# Fitting a nanobody to a HicB antitoxin

A binder for this site has to cover nonpolar surface while accommodating the charges around it. The target, a HicB family antitoxin of a type II toxin-antitoxin system from *Rosenbergiella collisarenosi*, presents leucines and alanines on a helix and on neighboring strands and loops, alongside glutamates and an arginine. All structures and binding outcomes here are computational predictions, not measurements.

Target sequence: MKYALKIEFDPNTDSYLATCRDLPLMASVGCTLADCILEASYGLQAAIELEKEQGRPEPIPSKAFDNEYLVAPASNGSF

Starting nanobody: QVQLVESGGGLVQPGGRLRLSCAASGFIFRVSIMQWYRQSPGTERELVAAINVLGNYKDYGDSVKGRFTISRDNAKTTVYLEMNSLKPEDTATYYCSAIRRGVFYWGRGTQVTVSS

Predicted starting complex, target first:
């Protein structure tokens, strides 16, 4: 299951910031786009875990806009 | 290595207030979701509050909404829990927690007792 992320470059921090409309607690930062996407996979996993701890289900992903990235939460998946 | 050290607990009367602090060591702080949990004897540990990496989104347990405020200071690597209108049912050990890449880190806890 993949979530739509907004990823924007922030010149004040010289880094990329990823946020998710479906998981407002999630925000992830990386020095490169690739690093930010990796961090975002873990950020999604953490935000979903905290939703579950509050008794809320894993959100159904929204449709991505053209300028958004589809990223899956990190898991114990195969390489 | 990650250390989380809570402080600011104590004995307070109902309706009182306390401010908890959690001093964190290490780089992990500024890229971590930070949380406060609490636990009373004979109960399951409950998530009290969480704050995102940027500090611009905060989530609270239903029983503390409107009374507790979580905040963070990335420059001081510290997370806070402002507790107002305290009730006897808020009596618990309060734990600071962080999540980084699927790993939870925990402090030792600080005791809050709300009693006449």
């Amino acid at each position: 299951m993949k979530y739509a992320l907004k990823i924007e470059f922030d010149p004040n921090t010289d880094s990329y910031l990823a946020t998710c409309r479906d998981l407002p607690l999630m925000a992830s930062v990386g020095c490169t786009l690739a690093d930010c996407i990796l961090e975002a996979s873990y950020g999604l996993q953490a935000a979903i875990e905290l939703e579950k701890e509050q008794g809320r289900p894993e959100p159904i992903p929204s449709k991505a806009f053209d300028n958004e990235y589809l990223v899956a939460p990190a898991s114990n998946g195969s390489f | 290595q990650v250390q989380l050290v809570e402080s600011g607990g104590g004995l307070v009367q109902p309706g009182g207030r306390l401010r908890l602090s959690c001093a964190a060591s290490g780089f992990i702080f500024r890229v971590s979701i930070m949380q406060w949990y609490r636990q009373s004897p004979g109960t399951e540990r409950e998530l009290v509050a969480a704050i995102n990496v940027l500090g611009n989104y905060k989530d609270y347990g239903d029983s503390v909404k409107g009374r507790f405020t979580i905040s963070r200071d990335n420059a001081k690597t510290t997370v806070y829990l402002e507790m107002n209108s305290l009730k006897p049912e808020d009596t618990a050990t309060y734990y600071c927690s962080a999540i980084r890449r699927g790993v939870f880190y925990w402090g030792r806890g600080t005791q809050v007792t709300v009693s006449s």

Residues are numbered sequentially along each chain, without an antibody numbering scheme. CDR1, CDR2 and CDR3 are the nanobody's variable loops.

In the starting complex, binder residues I33, Q35, L47 and I99 gather around L50 on the target helix, while CDR2 lies across target L17, P24, L25 and A27. Binder R100 and R101 form salt bridges with target E39, D59 pairs with target R56, and Y37 hydrogen-bonds to target E53. Each candidate is made from the running best, initially this design, and compared with it.

## 1. Position 53 in CDR2

Mutating V to S at position 53 is disfavored by the calculation. Valine rests against target A27, whereas serine hydrogen-bonds to that residue's backbone. Binder Y60 also gains a backbone hydrogen bond to target Q54. These bonds apparently fail to repay the lost nonpolar contact, perhaps because polar groups must shed water to form them.

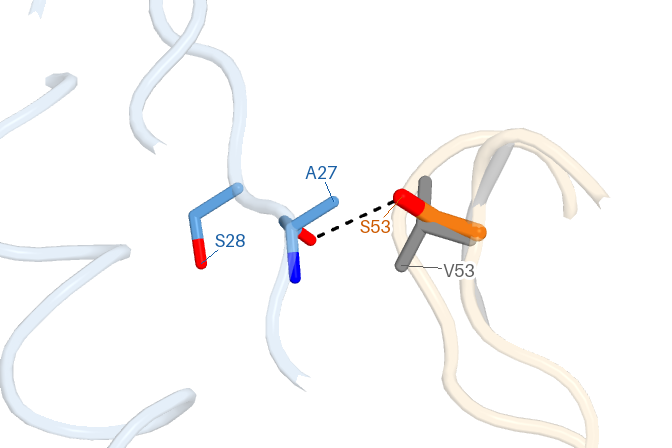
V to S at position 53 near target A27 and S28, with the old side chain gray, the new one orange and target residues blue. Each close-up shows one of several predicted models, with close polar atoms joined by dashes; the text goes by what most predictions agree on, which may be fewer bonds.

## 2. Position 57 in CDR2

With Y to R at position 57, computed binding goes down sharply. Tyrosine covers target P24 and L25, a natural setting for an aromatic ring. The arginine candidate cannot be placed reliably on the target, so its contacts are unknown, but a flexible, charged chain is plausibly a poor cover for this patch.

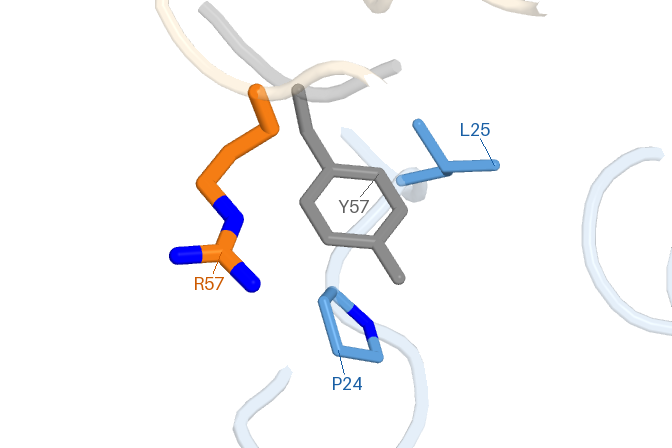
Y to R at position 57, with target P24 and L25.

## 3. Position 33 in CDR1

Changing I to W at position 33 gives a poorer predicted binder. Isoleucine touches target L25, A46 and L50. Tryptophan keeps L25 and A46 and reaches M26, G43 and A47, but leaves L50, as do binder Q35 and I99. The bulky ring seems to disrupt the cluster around that leucine.

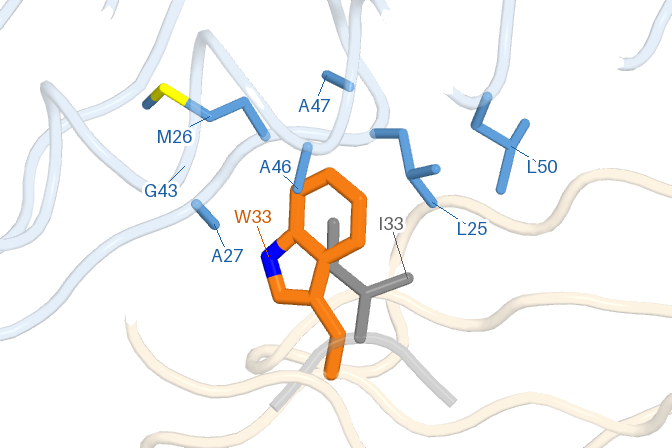
I to W at position 33, with target residues including L25, A46 and L50.

## 4. Position 54 in CDR2

The mutation L to M at position 54 is predicted to diminish binding. Leucine sits against L17 on a target strand, while methionine finds no lasting partner. Both are hydrophobic, so methionine's greater flexibility may be the difference.

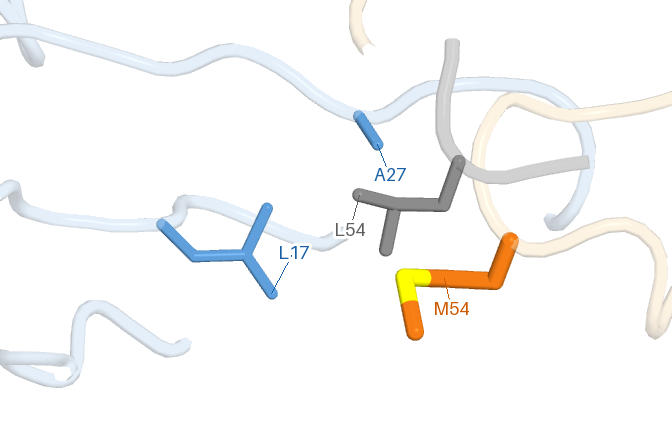
L to M at position 54, with target L17 and A27.

## 5. Position 35 in CDR1

A candidate with Q to E at position 35 is predicted to bind much more weakly. Glutamine lies against target L50, which glutamate only grazes, and binder I99 loses target A46. The shapes are nearly identical, so the likely cost is a negative charge beside a leucine on an already acidic helix.

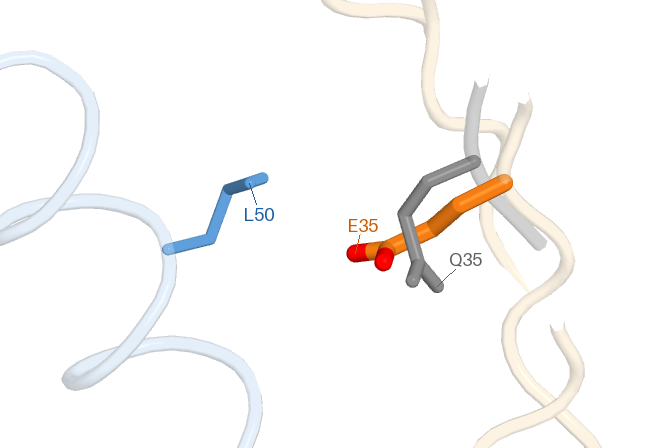
Q to E at position 35, with target L50.

## 6. Position 57 in CDR2

The calculation strongly disfavors Y to W at position 57. Tryptophan still covers target P24 and L25, and hydrogen bonds appear between binder N52 and the target's P24 backbone, and between the binder's Y60 backbone and target Q54. The contacts do not explain the loss, but aromatic character alone is evidently insufficient.

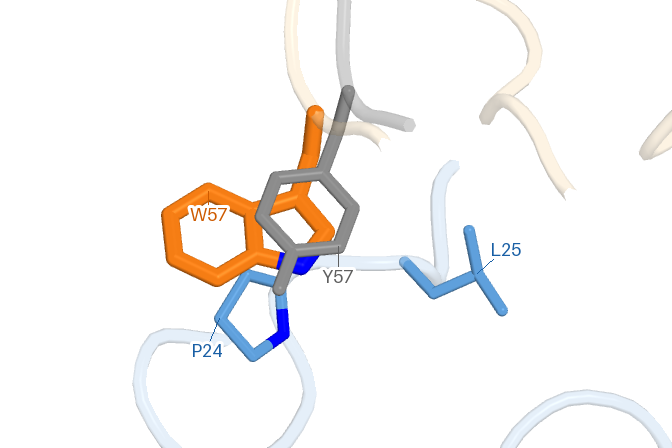
Y to W at position 57, with target P24 and L25.

## 7. Position 33 in CDR1

Computed binding goes down with I to N at position 33. Isoleucine's contacts with target L25, A46 and L50 give way to glancing ones with L25, M26 and A27, and binder Q35 again loses L50. Since both a polar amide and a large ring fare worse, this spot appears to need a hydrophobic group of a particular size.

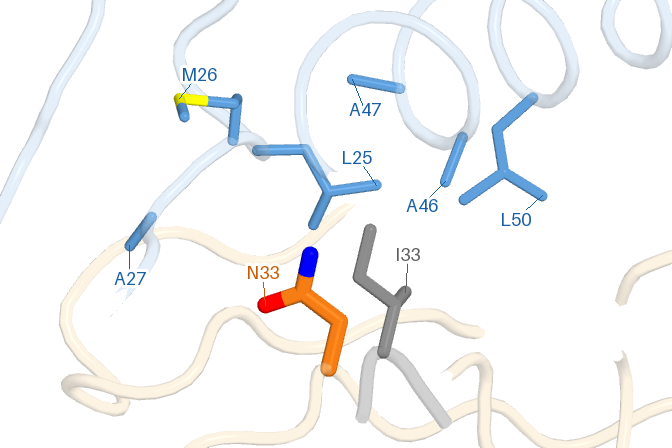
I to N at position 33, with target residues including L25, M26, A27 and L50.

## 8. Positions 33 and 57

Combining I to V at position 33 with Y to F at position 57 yields a much poorer predicted binder. Valine retains target L25 but no longer reaches A46 or L50. Phenylalanine keeps the contacts with target P24 and L25, though it lacks the hydroxyl. Each mutation looks conservative, and neither is tested alone, so the loss cannot be divided between them.

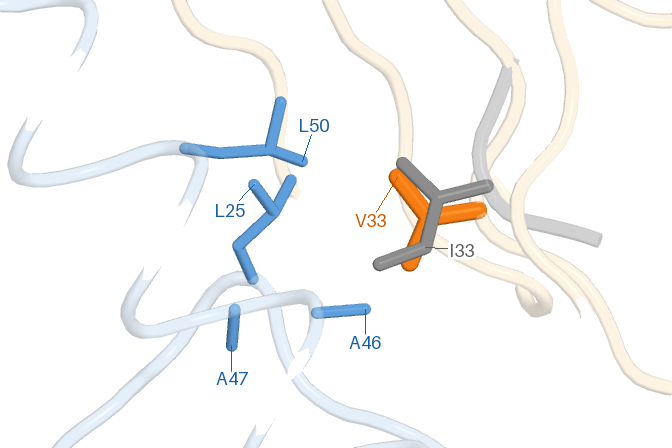
I to V at position 33, with target L25, A46, A47 and L50.

## 9. Positions 28 and 54

Together, I to T at position 28 and L to F at position 54 are predicted to diminish binding. Position 28, in CDR1, makes no persistent target contact with either side chain. Phenylalanine keeps target L17 and adds A27 and V29. This wider coverage does not account for the decline, which could come from either mutation.

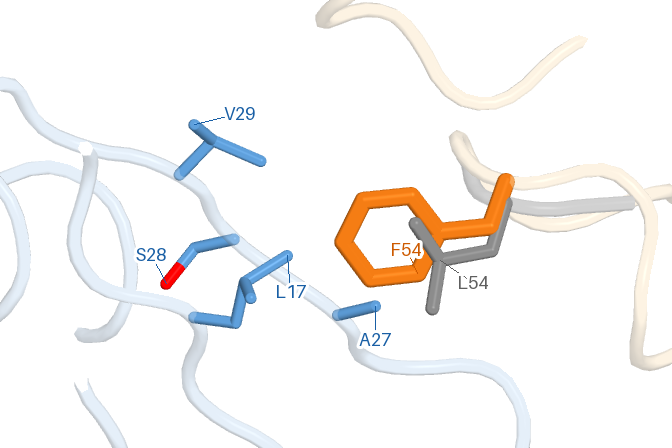
L to F at position 54, with target L17, A27, S28 and V29.

## 10. Position 102 in CDR3

Mutating G to P at position 102 is strongly disfavored by the calculation. Glycine only skims target Y42 and Q45. Proline settles against Q45, and binder D59 is no longer close to the like charge of target E51. These changes look harmless, so the cost may lie in proline's rigid backbone distorting the loop.

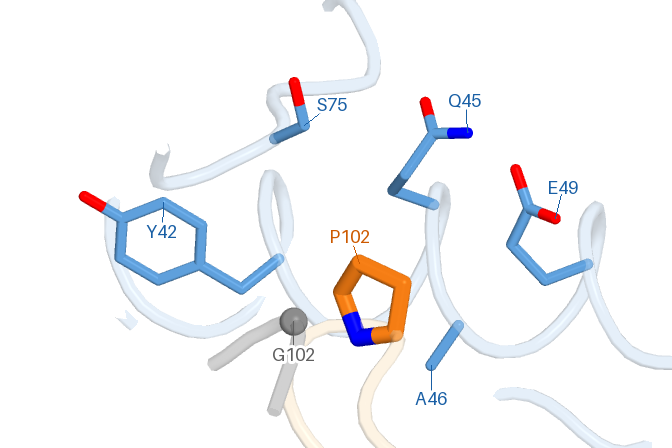
G to P at position 102, with target residues including Y42 and Q45.

## 11. Position 102 in CDR3

The mutation G to N at position 102 is predicted to boost binding. Where glycine brushed target Y42 and Q45, asparagine lies against Y42 and hydrogen-bonds to the backbone of A74 in a target loop. It probably adds an anchor without proline's backbone constraint. This candidate becomes the running best.

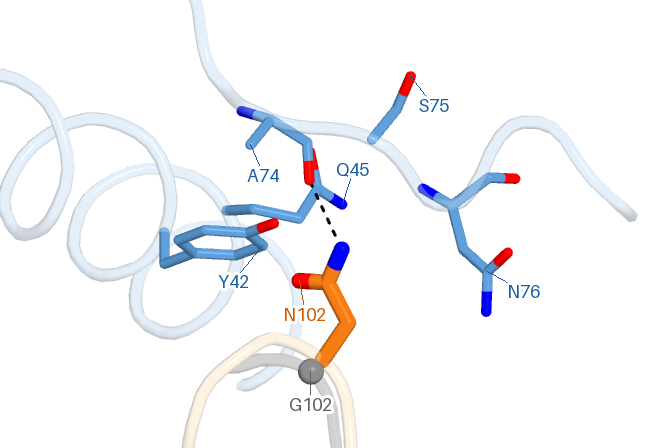
G to N at position 102, with target residues including Y42, Q45 and A74.

## 12. Position 54 in CDR2

On its own, L to F at position 54 gives a poorer predicted binder. In the running best, leucine already touches target L17 and A27, and the ring reaches nothing further. Binder N102 gains target Q45, but no contact change explains the decline. Leucine stays.

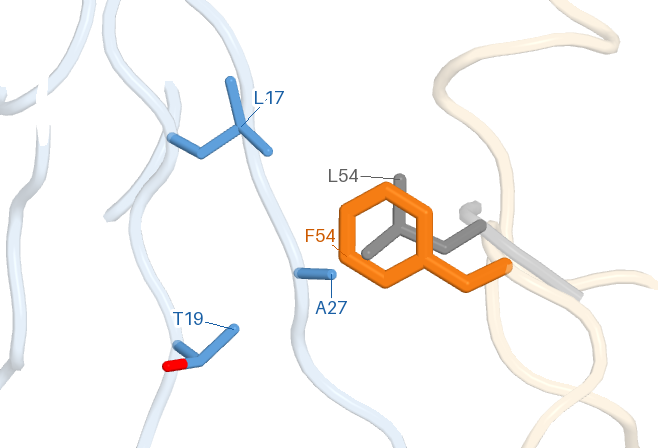
L to F at position 54, with target L17, T19 and A27.

## 13. Positions 51 and 102

With I to Y at position 51 and N to V at position 102, computed binding goes down steeply. Binder I51, in CDR2, had only marginal contact with target L25, while N102 engaged target Y42 and A74. No dependable arrangement emerges for the new complex. Valine lacks the hydrogen-bonding amide and tyrosine may crowd CDR2, but either could be responsible.

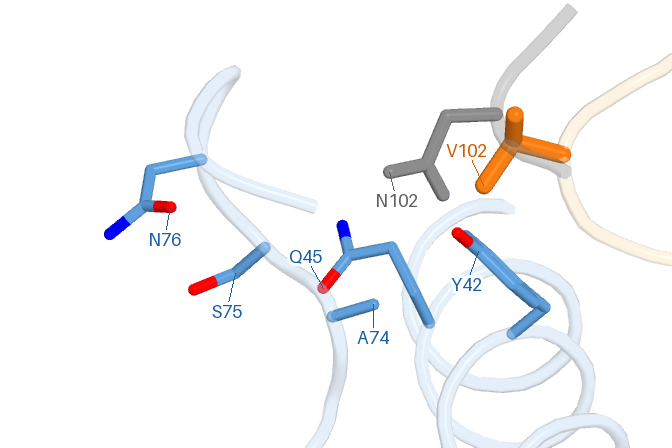
N to V at position 102, with target residues including Y42 and A74.

## 14. Position 31 in CDR1

A candidate carrying V to K at position 31 is predicted to bind more tightly. Valine had no regular partner, whereas lysine lightly touches target V29 and E39. Binder D59 also gains a hydrogen bond to target Q54. Attraction to the acidic E39 may help, although no salt bridge to the lysine is seen. The running best now carries K31 and N102.

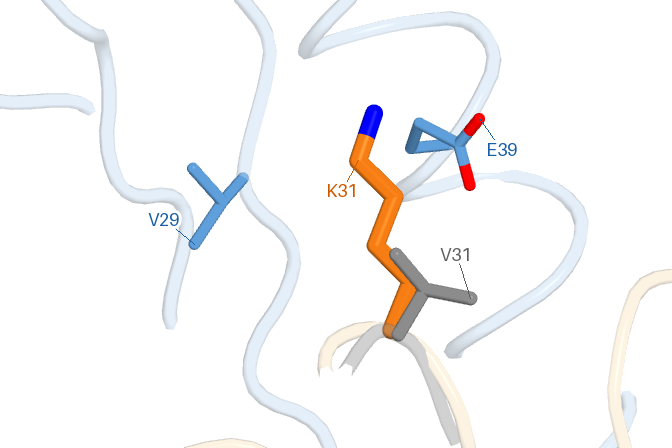
V to K at position 31, with target V29 and E39.

## 15. Positions 31 and 102

The calculation disfavors K to L at position 31 paired with N to G at position 102. Leucine makes firmer contact with target V29 but removes the charge near E39. Glycine gives up asparagine's contacts with target G77 and F79 and its hydrogen bond to A74, and only skims Y42 and Q45. The reversal at 102 probably contributes, given candidate 11, but leucine's own effect is unresolved.

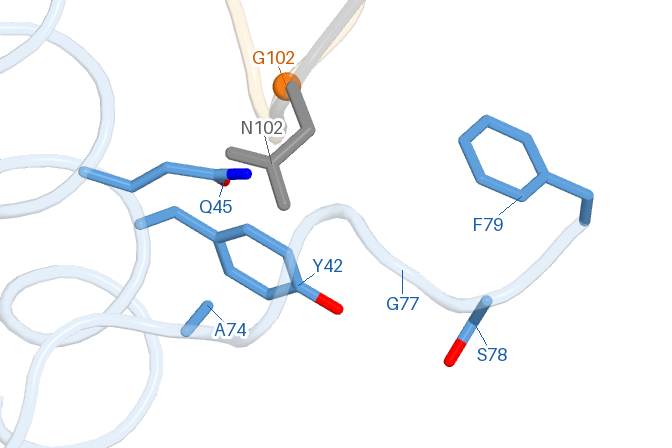
N to G at position 102, with target residues including Y42, A74, G77 and F79.

## 16. Position 53 in CDR2

Changing V to W at position 53 is predicted to diminish binding greatly. Tryptophan keeps target A27, hydrogen-bonds to its backbone and extends to V29, while binder D59 loses its bond to target Q54. The local contacts do not explain so large a drop. Taken with the serine result, it suggests a preference for a compact nonpolar side chain.

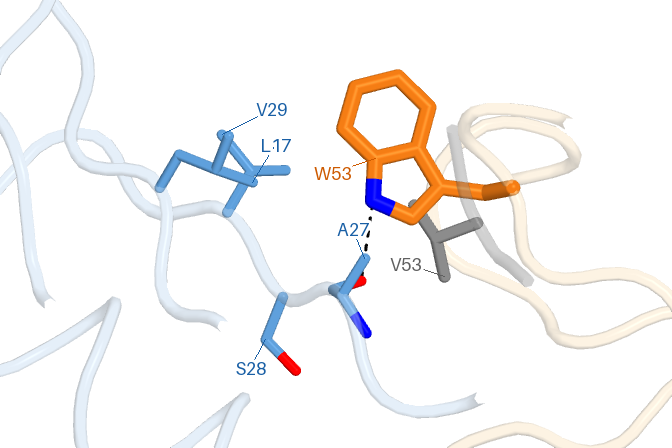
V to W at position 53, with target residues including A27 and V29.

## 17. Position 54 in CDR2

With K31 now present, L to F at position 54 leaves computed binding essentially unchanged. The ring adds target T19 and S28 to leucine's L17 and A27, while binder N102 loses target G77. The mutation is not adopted, but comparison with candidate 12 suggests that its effect depends on the surrounding sequence.

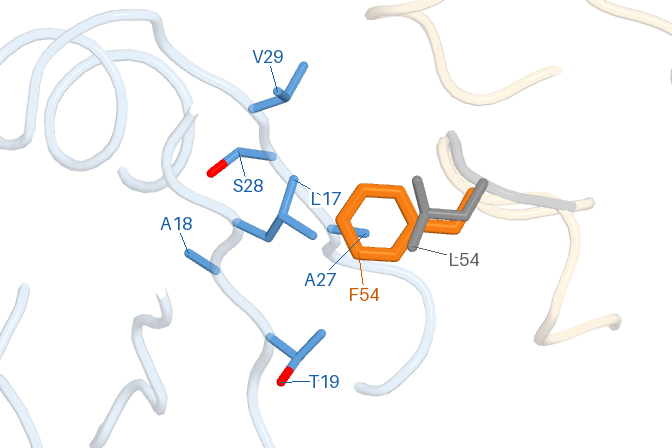
L to F at position 54, with target residues including L17, T19, A27 and S28.

## 18. Positions 54 and 104

Pairing L to F at position 54 with F to Q at position 104 is favored by the calculation. F54 again spreads over target L17, T19, A27 and S28. In CDR3, F104 lay against target L50 and F79, whereas glutamine merely brushes F79. Binder Y37 gains close contact with target E53, and N52 gains target A27 and a hydrogen bond to the P24 backbone.

Because F54 alone is neutral in this background, the gain points to Q104, by itself or in concert with F54. Removing a bulky ring may let the remaining interface settle. Both mutations enter the running best.

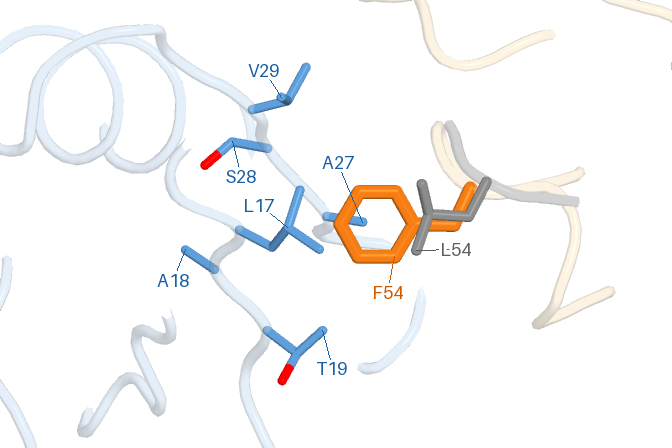
L to F at position 54, with target residues including L17, T19, A27 and S28.

## The resulting design

Candidate 18 is the overall best. It carries K31, F54, N102 and Q104, has a confidently modelled interface, and is predicted to bind much more tightly than the starting nanobody.

Final sequence: QVQLVESGGGLVQPGGRLRLSCAASGFIFRKSIMQWYRQSPGTERELVAAINVFGNYKDYGDSVKGRFTISRDNAKTTVYLEMNSLKPEDTATYYCSAIRRNVQYWGRGTQVTVSS

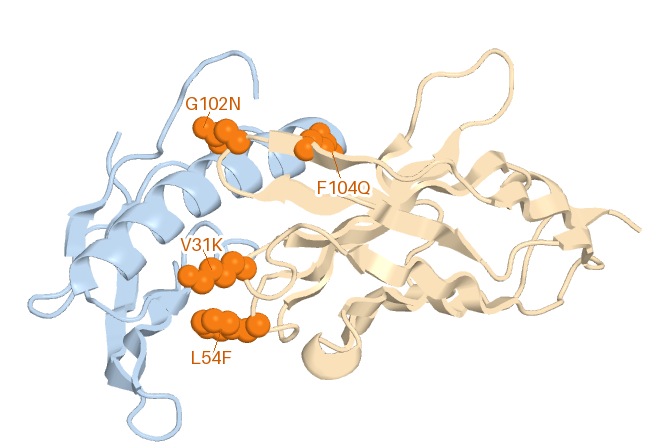
The final complex, with the target pale blue, the binder pale orange and side chains that differ from the start as orange spheres.

## What this target wants from a binder

The predictions favor closely fitted cover for the target's nonpolar surface. Binder Y57 lies over P24 and L25, compact V53 over A27, and L54 or, in the right background, F54 over L17. Neutral Q35, L47 and I99 surround target L50. Isoleucine fares best among the residues tried at position 33, although it is not a prominent contact in the final model.

Around this core, the modelled interface rests on complementary polar groups. Binder R100 and R101 pair with target E39, D59 with R56, and Y37 with E53, though none of these binder residues is varied. The calculation favors lysine at 31, asparagine at 102 to reach target Y42 and the A74 backbone, and glutamine at 104 alongside F54.

The predictions argue against replacing Y57, and against a negative charge at 35, proline at 102, methionine at 54, and tryptophan or a small polar residue at 33 or 53. Extra contacts alone are a poor guide: the hydrogen bond from binder N52 to target P24 appears in the final design, but also in several of the poorest predicted binders.